Engineer: The target is a DUF2325 domain-containing protein from unclassified Sorangiineae: MIKKPRVVFVGGVERVERSLKASGEELGVDVDVHAGHMQGNAGTRLAALVRRADLVILVTGVNSHNAVQTAKKEAARNGTPLQIMKFCGAAVARALIAEVARGAAAA

The starting nanobody, numbered sequentially like the target, is: QVQLVESGGGLVQAGGSLRLSCAASGFTQIILSIHWYRQAPGKEREWVAAISVLIRRIHYADSVKGRFTISRDNAKNTVYLQMNSLKPEDTAVYYCNVNAQTEEIPLLTYWGQGTQVTVSS

Folding the sequences together gives this model.
């Protein structure tokens, strides 16, 4: 059996987080959003989110070099699929969620 | 220029096997998913199998589970459909389908021209 997939967005979609989570809930996809900030314990939180994700979307145009490297290293360590994008608008993000939902379900 | 070219179809007796290939070229987009569909004369197109590239998962229609296997050779940019224990009802044109994305375009869909599979009783 395949569990509900989890997608983590790192940067770029913070302002639409509620909308993306709502879309995910409707489609059977767990959506997490990390702003890409590395102050305090945010870097540890980023690594934890990546570890539990089935897919990480890393938006490099709005993230620090440190956040990008941390996400890459943690995804590689865990074998987590990582899709790198320079930008990721709301429509593109929703399409990614929908495609993940379709791929998790029997067609 | 994006191209999808199916091959490997033909005539086979019931109980036999065929391996279909879908050779992909010219993709610069983000590949989201890869599918096989089939369409028999006078019927609607039917989904057969898929690879969700984003989450590395594979799915099959109930009618083909246990008989068909989808796989991908990334080095050759080729997707395969191994079809075993073929039945006359598997007779159809088989199509390769790719869903892709750019940073600006949420969904782009590509289809191959199809390859004929005929299973005689």
């Amino acid at each position: 059996m395949i569990k509900k997939p989890r997608v983590v967005f790192v940067g770029g979609v913070e302002r639409v987080e509620r909308s993306l989570k709502a879309s995910g809930e409707e489609l059977g996809v767990d959506v997490d959003v990390h702003a890409g900030h590395m102050q305090g314990n945010a870097g540890t939180r980023l690594a934890a989110l990546v570890r539990r994700a089935d897919l990480v979307i890393l938006v490099t145009g709005v993230n620090s070099h440190n956040a990008v490297q941390t996400a890459k290293k943690e995804a590689a360590r865990n074998g987590t699929p990582l899709q790198i994008m320079k930008f990721c608008g709301a429509a593109v993000a929703r399409a990614l969620i929908a495609e993940v939902a379709r791929g998790a379900a029997a067609a | 220029q994006v191209q999808l070219v199916e091959s490997g179809g033909g005539l086979v007796q019931a109980g036999g096997s065929l391996r279909l290939s879908c050779a992909a070229s010219g993709f610069t987009q983000i590949i989201l998913s890869i599918h096989w569909y089939r369409q028999a004369p006078g019927k609607e197109r039917e989904w057969v199998a898929a690879i969700s590239v984003l989450i590395r998962r594979i799915h099959y229609a109930d009618s083909v589970k246990g008989r068909f296997t989808i796989s991908r050779d990334n080095a050759k940019n080729t997707v395969y459909l191994q079809m075993n224990s073929l039945k006359p009802e598997d007779t159809a044109v088989y199509y390769c389908n790719v869903n892709a994305q750019t940073e600006e375009i949420p969904l782009l869909t590509y289809w191959g021209q199809g390859t004929q599979v005929t299973v005689s009783s």

All structures and binding effects here are computed predictions, not experimental measurements.

In the binder, I30 rests on target Q83 and M85, S52 on target G103, and L54 on target L55, L96 and V100, while E103 hydrogen-bonds to the target's K86 backbone. Is predicted binding enhanced by I30R/S52G/L54F/E103D?

Analyst: No, it is greatly diminished, and no reliable pose emerges. Phenylalanine may crowd the hydrophobic patch that leucine fits, but no single substitution can be blamed. The starting sequence remains the working design.

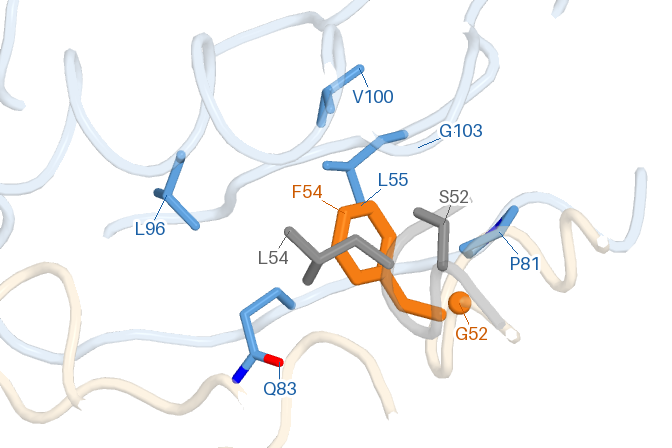
L54F and S52G on the earlier pose near target L55, V100 and G103, with old side chains gray, new ones orange and target residues blue. These views use one predicted model apiece and draw its polar contacts as dashes; the description keeps to bonds found in a majority of the models.

Engineer: Binder H35 grazes target E99, and P106 lies against target A91. Does I30T/H35K/L54F/P106L reduce predicted binding?

Analyst: Yes, sharply, leaving the binder's placement uncertain. Both mutants so far replace I30 and enlarge L54, so disturbed hydrophobic packing is a plausible common cause.

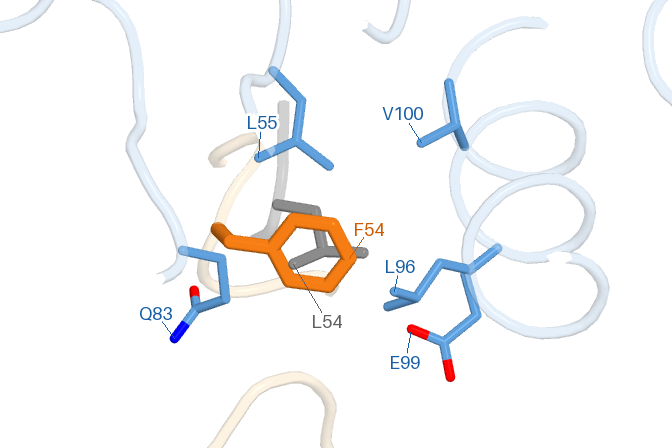
L54F beside target L55, L96 and V100.

Engineer: Binder S33 hydrogen-bonds to target E99. Does S33D/H35R leave predicted affinity intact?

Analyst: No, it drops steeply, with no dependable pose. Aspartate would put a negative charge against that glutamate, a likely repulsion that the new arginine may not offset.

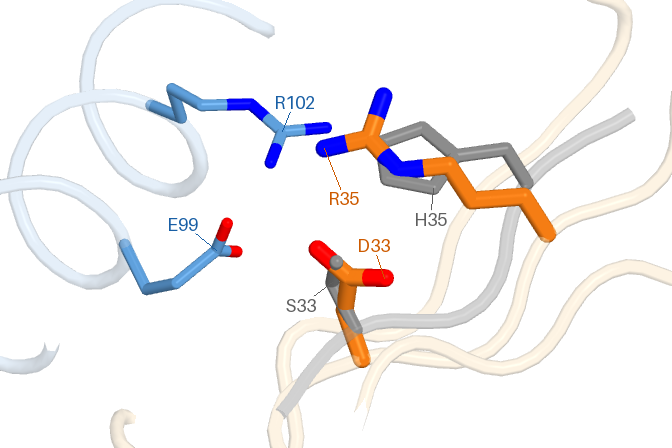
S33D and H35R near target E99 and R102.

Engineer: Binder L32 touches target E99, and binder N99 hydrogen-bonds to it. Binder R57 meets target I2 and forms a salt bridge with target D54. Is modelled binding enhanced by L32E/L54V/R57Y/N99S?

Analyst: No, it is much diminished, and the complex is unresolved. Another acid beside target E99 is suspect, and tyrosine cannot keep the salt bridge.

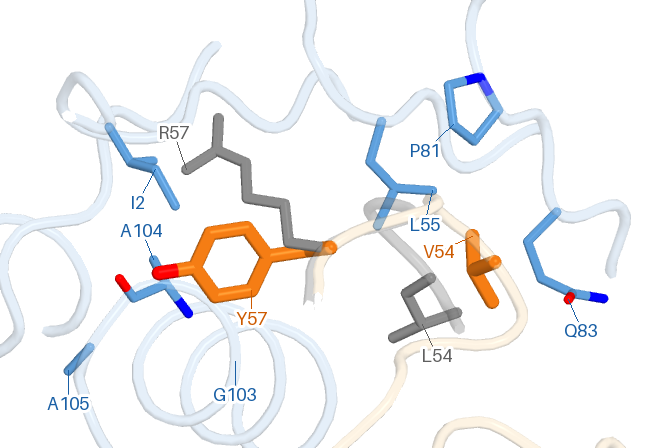
R57Y and L54V on the earlier pose, near target I2, L55 and A104.

Engineer: Binder H59 hydrogen-bonds to the backbone of target G103 and touches target A104. Binder Q101 bonds to the backbone of target V92 and touches target L96. Does H59F/Q101E reduce expected binding?

Analyst: Yes, heavily, and no trustworthy pose results. Phenylalanine cannot make histidine's hydrogen bond, and glutamate brings charge to a hydrophobic surface; either could be responsible.

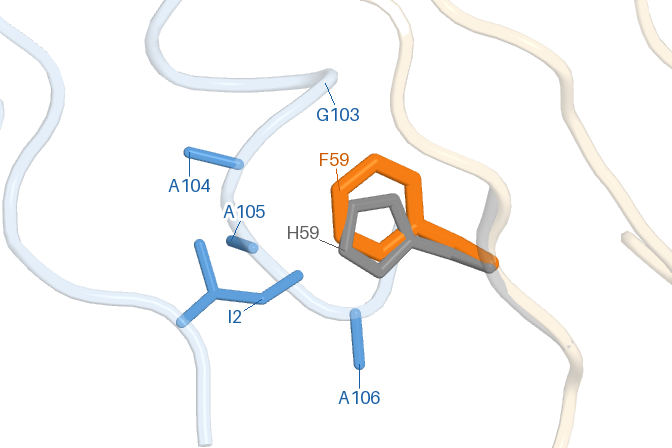
H59F on the earlier pose, near target G103 and A104.

Engineer: I30L/L54K/H59Y/E103A changes the residues facing target M85, L55, G103 and K86, respectively. Does predicted affinity stay intact?

Analyst: No, it falls a long way, with no clear pose. Burying lysine among leucines and valine is probably costly, though the other substitutions may contribute.

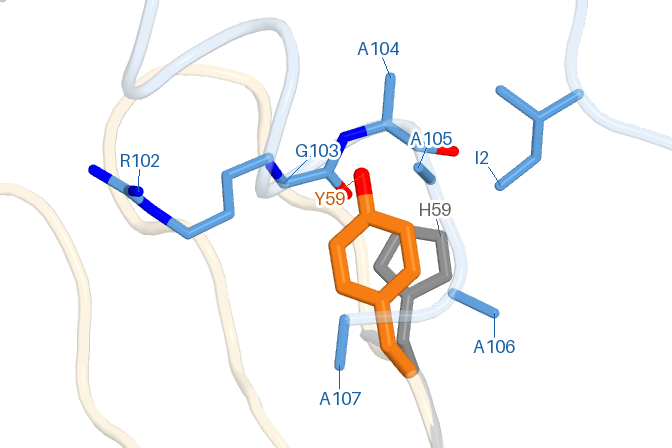
H59Y on the earlier pose, near target G103, A104 and A106.

Engineer: Binder I55 sits against target V100 and A104. Is computed binding enhanced by I30L/I55R?

Analyst: No, it is greatly diminished, and the pose is uncertain. A long, charged arginine seems ill suited to that nonpolar spot, although I30L is not separately tested.

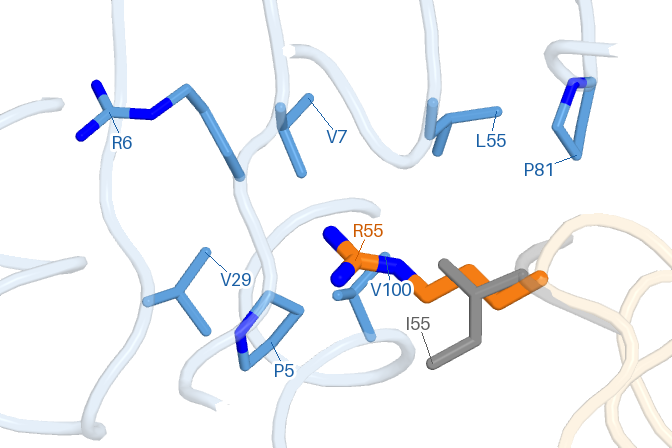
I55R on the earlier pose, near target P5, L55 and V100.

Engineer: Q101W/P106M replaces the CDR3 residues on target A91, V92 and L96. Does it reduce predicted binding?

Analyst: No, binding holds about level. W101 lies on target A95, L96 and E99, while M106 finds no lasting partner. Gains elsewhere may be cancelled by losses, including binder S33's hydrogen bond. The working design is unchanged.

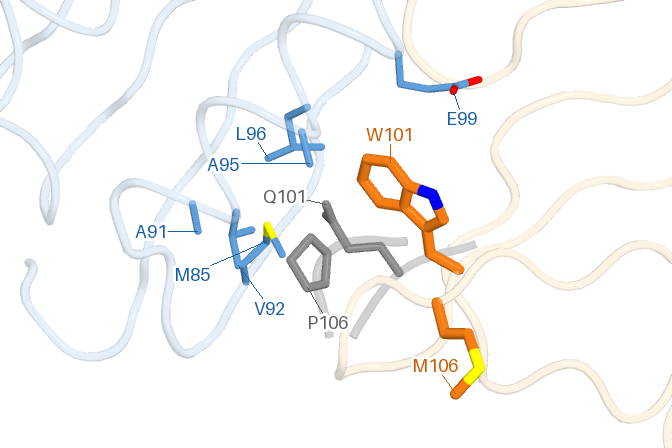
Q101W and P106M near target A91, A95, L96 and E99.

Engineer: Binder E104 has no stable contact, while Q101 bonds to target V92. Does Q101V/E104Y leave predicted affinity intact?

Analyst: It actually increases, making this the working design. V101 rests on target V92 and Y104 reaches target F87. Added nonpolar packing may outweigh the loss of Q101's hydrogen bond and binder R57's salt bridge.

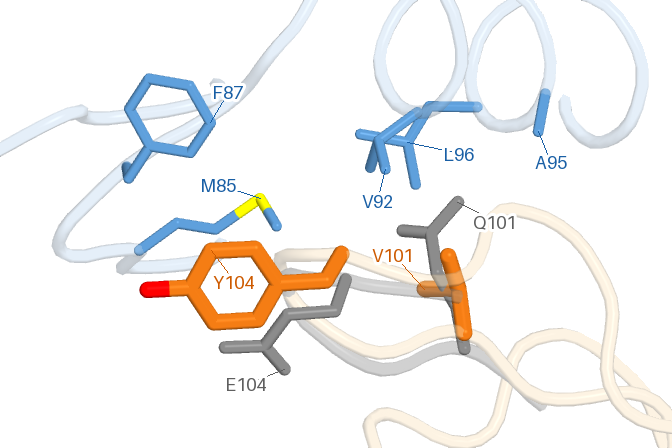
Q101V and E104Y near target F87 and V92.

Engineer: Binder I30 still meets target Q83 and M85, while S52 only brushes target E99 and G103. Is predicted binding enhanced by I30K/S52Y?

Analyst: Yes, enhanced, and both substitutions carry forward. K30 keeps only target Q83, but Y52 spreads over target E99, R102, G103 and A106. Glycine leaves a flat spot on a helix, which a ring probably covers better than serine can.

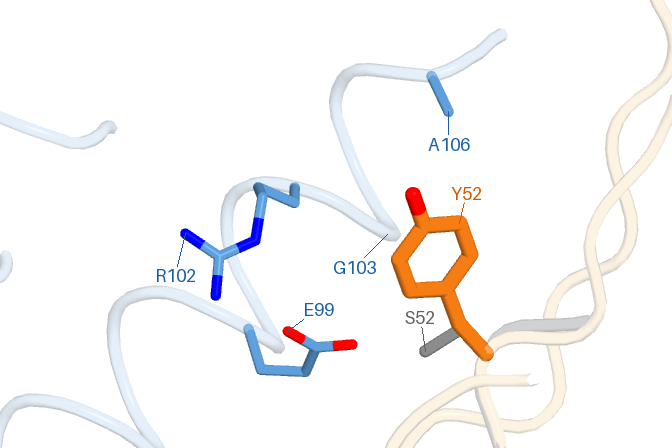
S52Y against target E99, R102, G103 and A106.

Engineer: With Y52 on that helix, binder Y104 now just skims target F87 and V92. Does Y52S/Y104E reduce modelled binding?

Analyst: Yes, severely. S52 retains only target G103, and E104 grazes target V92. Losing the broad Y52 contact is the likelier cause, though both rings go together.

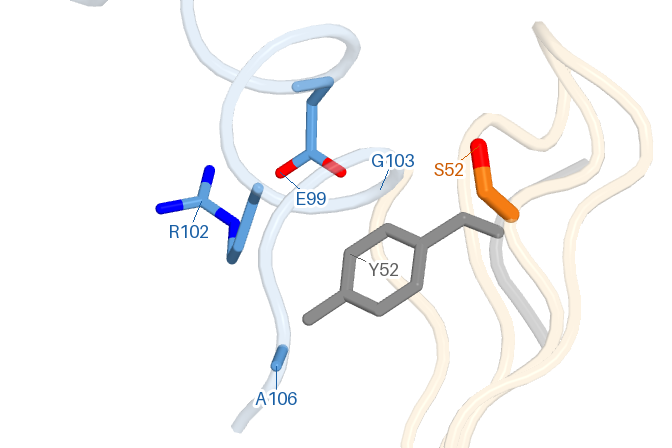
Y52S near target E99, R102, G103 and A106.

Engineer: Binder P106 now rests on target A91 and V92. Does Y52S/P106M leave expected affinity intact?

Analyst: No, it drops sharply, without a credible pose. P106M appears earlier in a neutral mutant, so suspicion again falls on removing Y52.

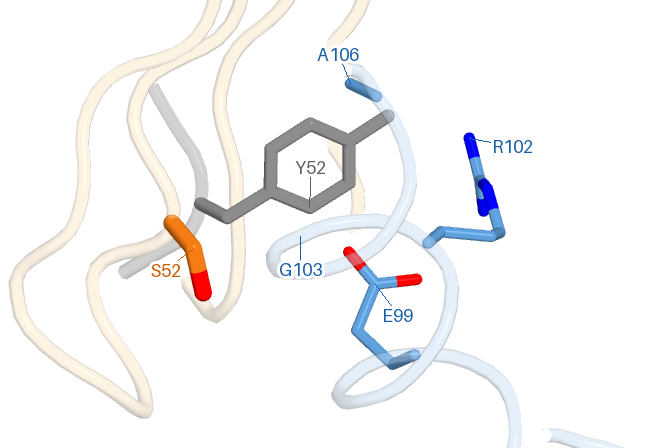
Y52S beside target E99, R102 and G103.

Engineer: Binder L32, S33 and Y52 all meet target E99, and R57 lightly touches target G103, A104 and A107. Is predicted binding enhanced by L32M/S33D/Y52R/R57L?

Analyst: No, it is far weaker, and the binder cannot be placed reliably. The mutant repeats two suspected liabilities, an acid facing target E99 and the loss of the ring.

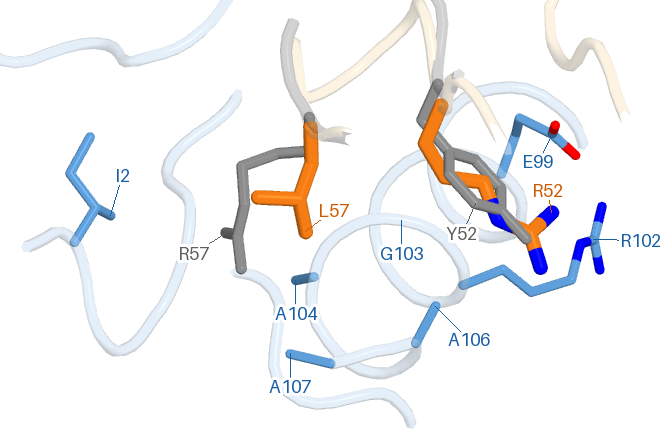
Y52R and R57L on the earlier pose, near target E99, R102 and G103.

Engineer: Binder R56 hydrogen-bonds to the target's G79 backbone and rests on target P81. Binder T102, Y104 and I105 all brush target V92. Does R56G/T102K/Y104R/I105L reduce computed binding?

Analyst: Yes, it does. G56, K102 and L105 make no persistent contact, and R104 only skims target V92. Binder K30 gains a hydrogen bond to target Q83, but losing R56's hold and some packing elsewhere may count for more.

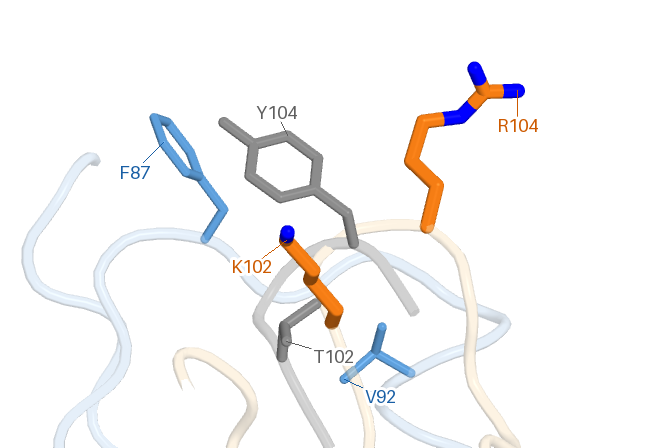
Y104R and T102K near target F87 and V92.

Engineer: Binder S33 still bonds to target E99, and L54 lies on target L55 and Q83. Does S33R/L54V leave predicted affinity intact?

Analyst: No, it drops greatly. R33 forms a salt bridge with target E99 but also approaches the positive target R102, while V54 keeps only target L55. Repulsion and reduced packing probably outweigh the bridge.

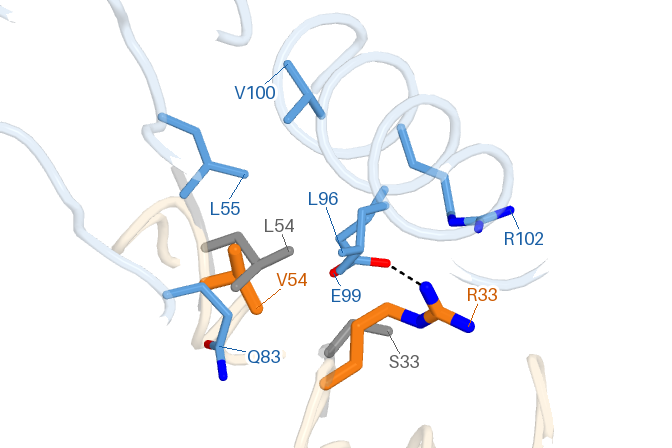
L54V and S33R near target L55, E99 and R102.

Engineer: Binder L32 touches target E99, while E103 bonds to the target's K86 backbone and touches target F87. Is modelled binding enhanced by L32R/E103K?

Analyst: No, it is much diminished, with no settled pose. K103 may be repelled by target K86, and arginine may not reproduce leucine's packing.

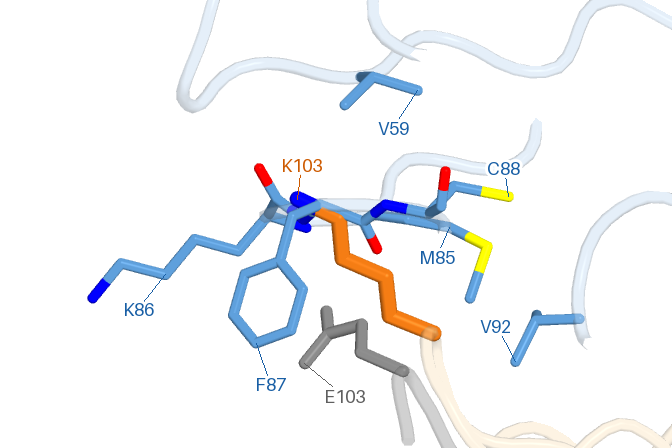
E103K on the earlier pose, near target K86 and F87.

Engineer: Binder I105 grazes target V92, and P106 sits on target A91 and V92. Does I105V/P106Y reduce predicted binding?

Analyst: Yes, it does. Both positions keep their partners, so their contacts do not explain it. Binder V101 loses target V92, perhaps because the loop shifts without proline's rigidity.

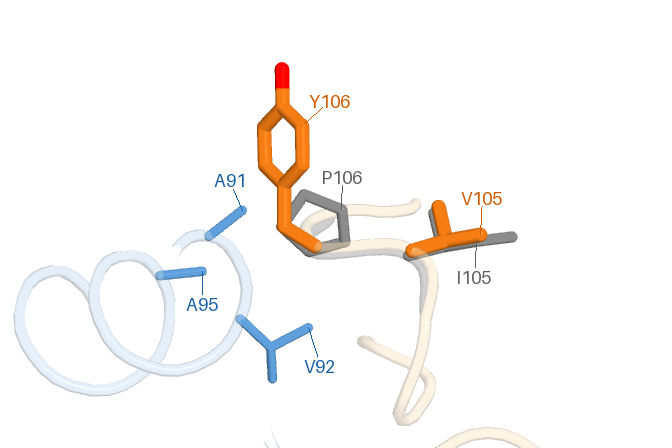
P106Y and I105V near target A91, V92 and A95.

Engineer: Binder V53 has no regular partner, N99 and I105 only brush target E99 and V92, respectively, and E103 holds target K86. Does V53L/N99K/E103D/I105E leave predicted affinity intact?

Analyst: It actually increases, and the mutant becomes the working design. Contacts at these positions are unchanged, but binder L32 gains target L96, and binder L54 gains target E99 and V100. Closer seating, or attraction between binder K99 and target E99, could contribute, but no substitution is isolated.

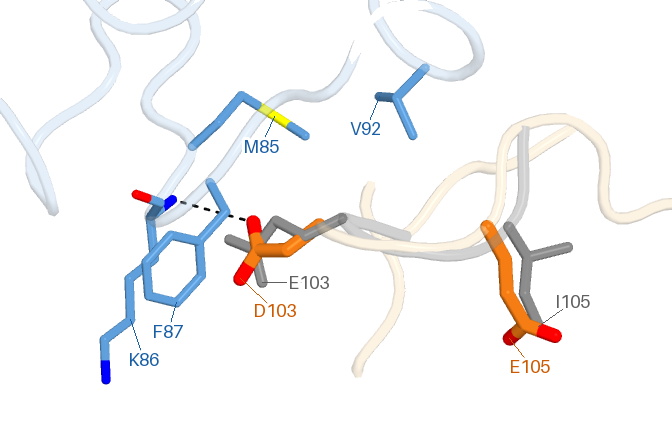
E103D and I105E near target K86, F87 and V92.

Engineer: Binder L32 now lies on target L96 and E99, and S33 hydrogen-bonds to that glutamate. Binder I55 covers target V100, G103 and A104, while P106 rests on target A91 and V92. Is predicted binding enhanced by L32K/S33Y/I55A/P106I?

Analyst: No, it is greatly diminished, with no convincing pose, so the working design stands. Tyrosine may be too bulky to keep serine's hydrogen bond, and alanine probably leaves much of the nonpolar patch uncovered, though the other substitutions could also contribute.

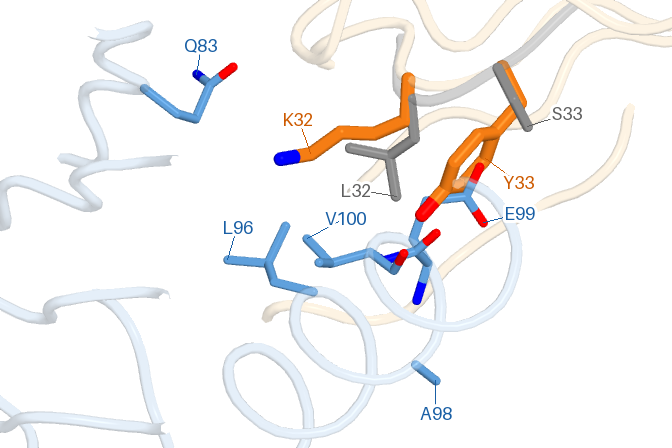
S33Y and L32K on the earlier pose, near target L96, E99 and V100.

Engineer: Which design is best overall?

Analyst: The one carrying I30K/S52Y/V53L/N99K/Q101V/E103D/E104Y/I105E, with a confidently modelled interface and far better predicted binding than the start: QVQLVESGGGLVQAGGSLRLSCAASGFTQKILSIHWYRQAPGKEREWVAAIYLLIRRIHYADSVKGRFTISRDNAKNTVYLQMNSLKPEDTAVYYCNVKAVTDYEPLLTYWGQGTQVTVSS

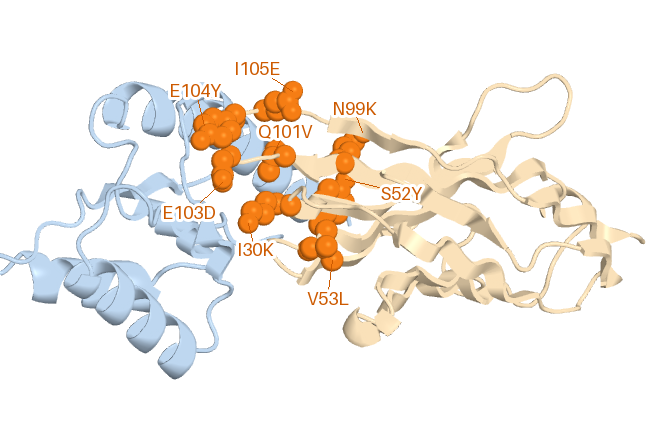
The final complex, with the target pale blue, the binder pale orange and side chains that differ from the start as orange spheres.

Engineer: What does this target want from a binder?

Analyst: The predictions favor covering the target helix from L96 to A104 with aliphatic side chains at binder positions 32, 54 and 55 and tyrosine at 52. They also favor keeping the hydrogen bonds from the small binder S33 to target E99 and from binder H59 to the target's G103 backbone, along with binder R56 against target P81.

In CDR3, they favor an acid at 103 by target K86, tyrosine at 104 by target F87 together with valine at 101, and proline at 106 on target A91 and V92.

Because substitutions come in groups, the cautions are inferences. The predictions disfavor charge at binder positions 32, 54 or 55, an acid or a bulky side chain at 33, resizing L54, lysine at 103 and removing Y52. Even an opposite charge facing target E99 needs care, because target R102 lies close by.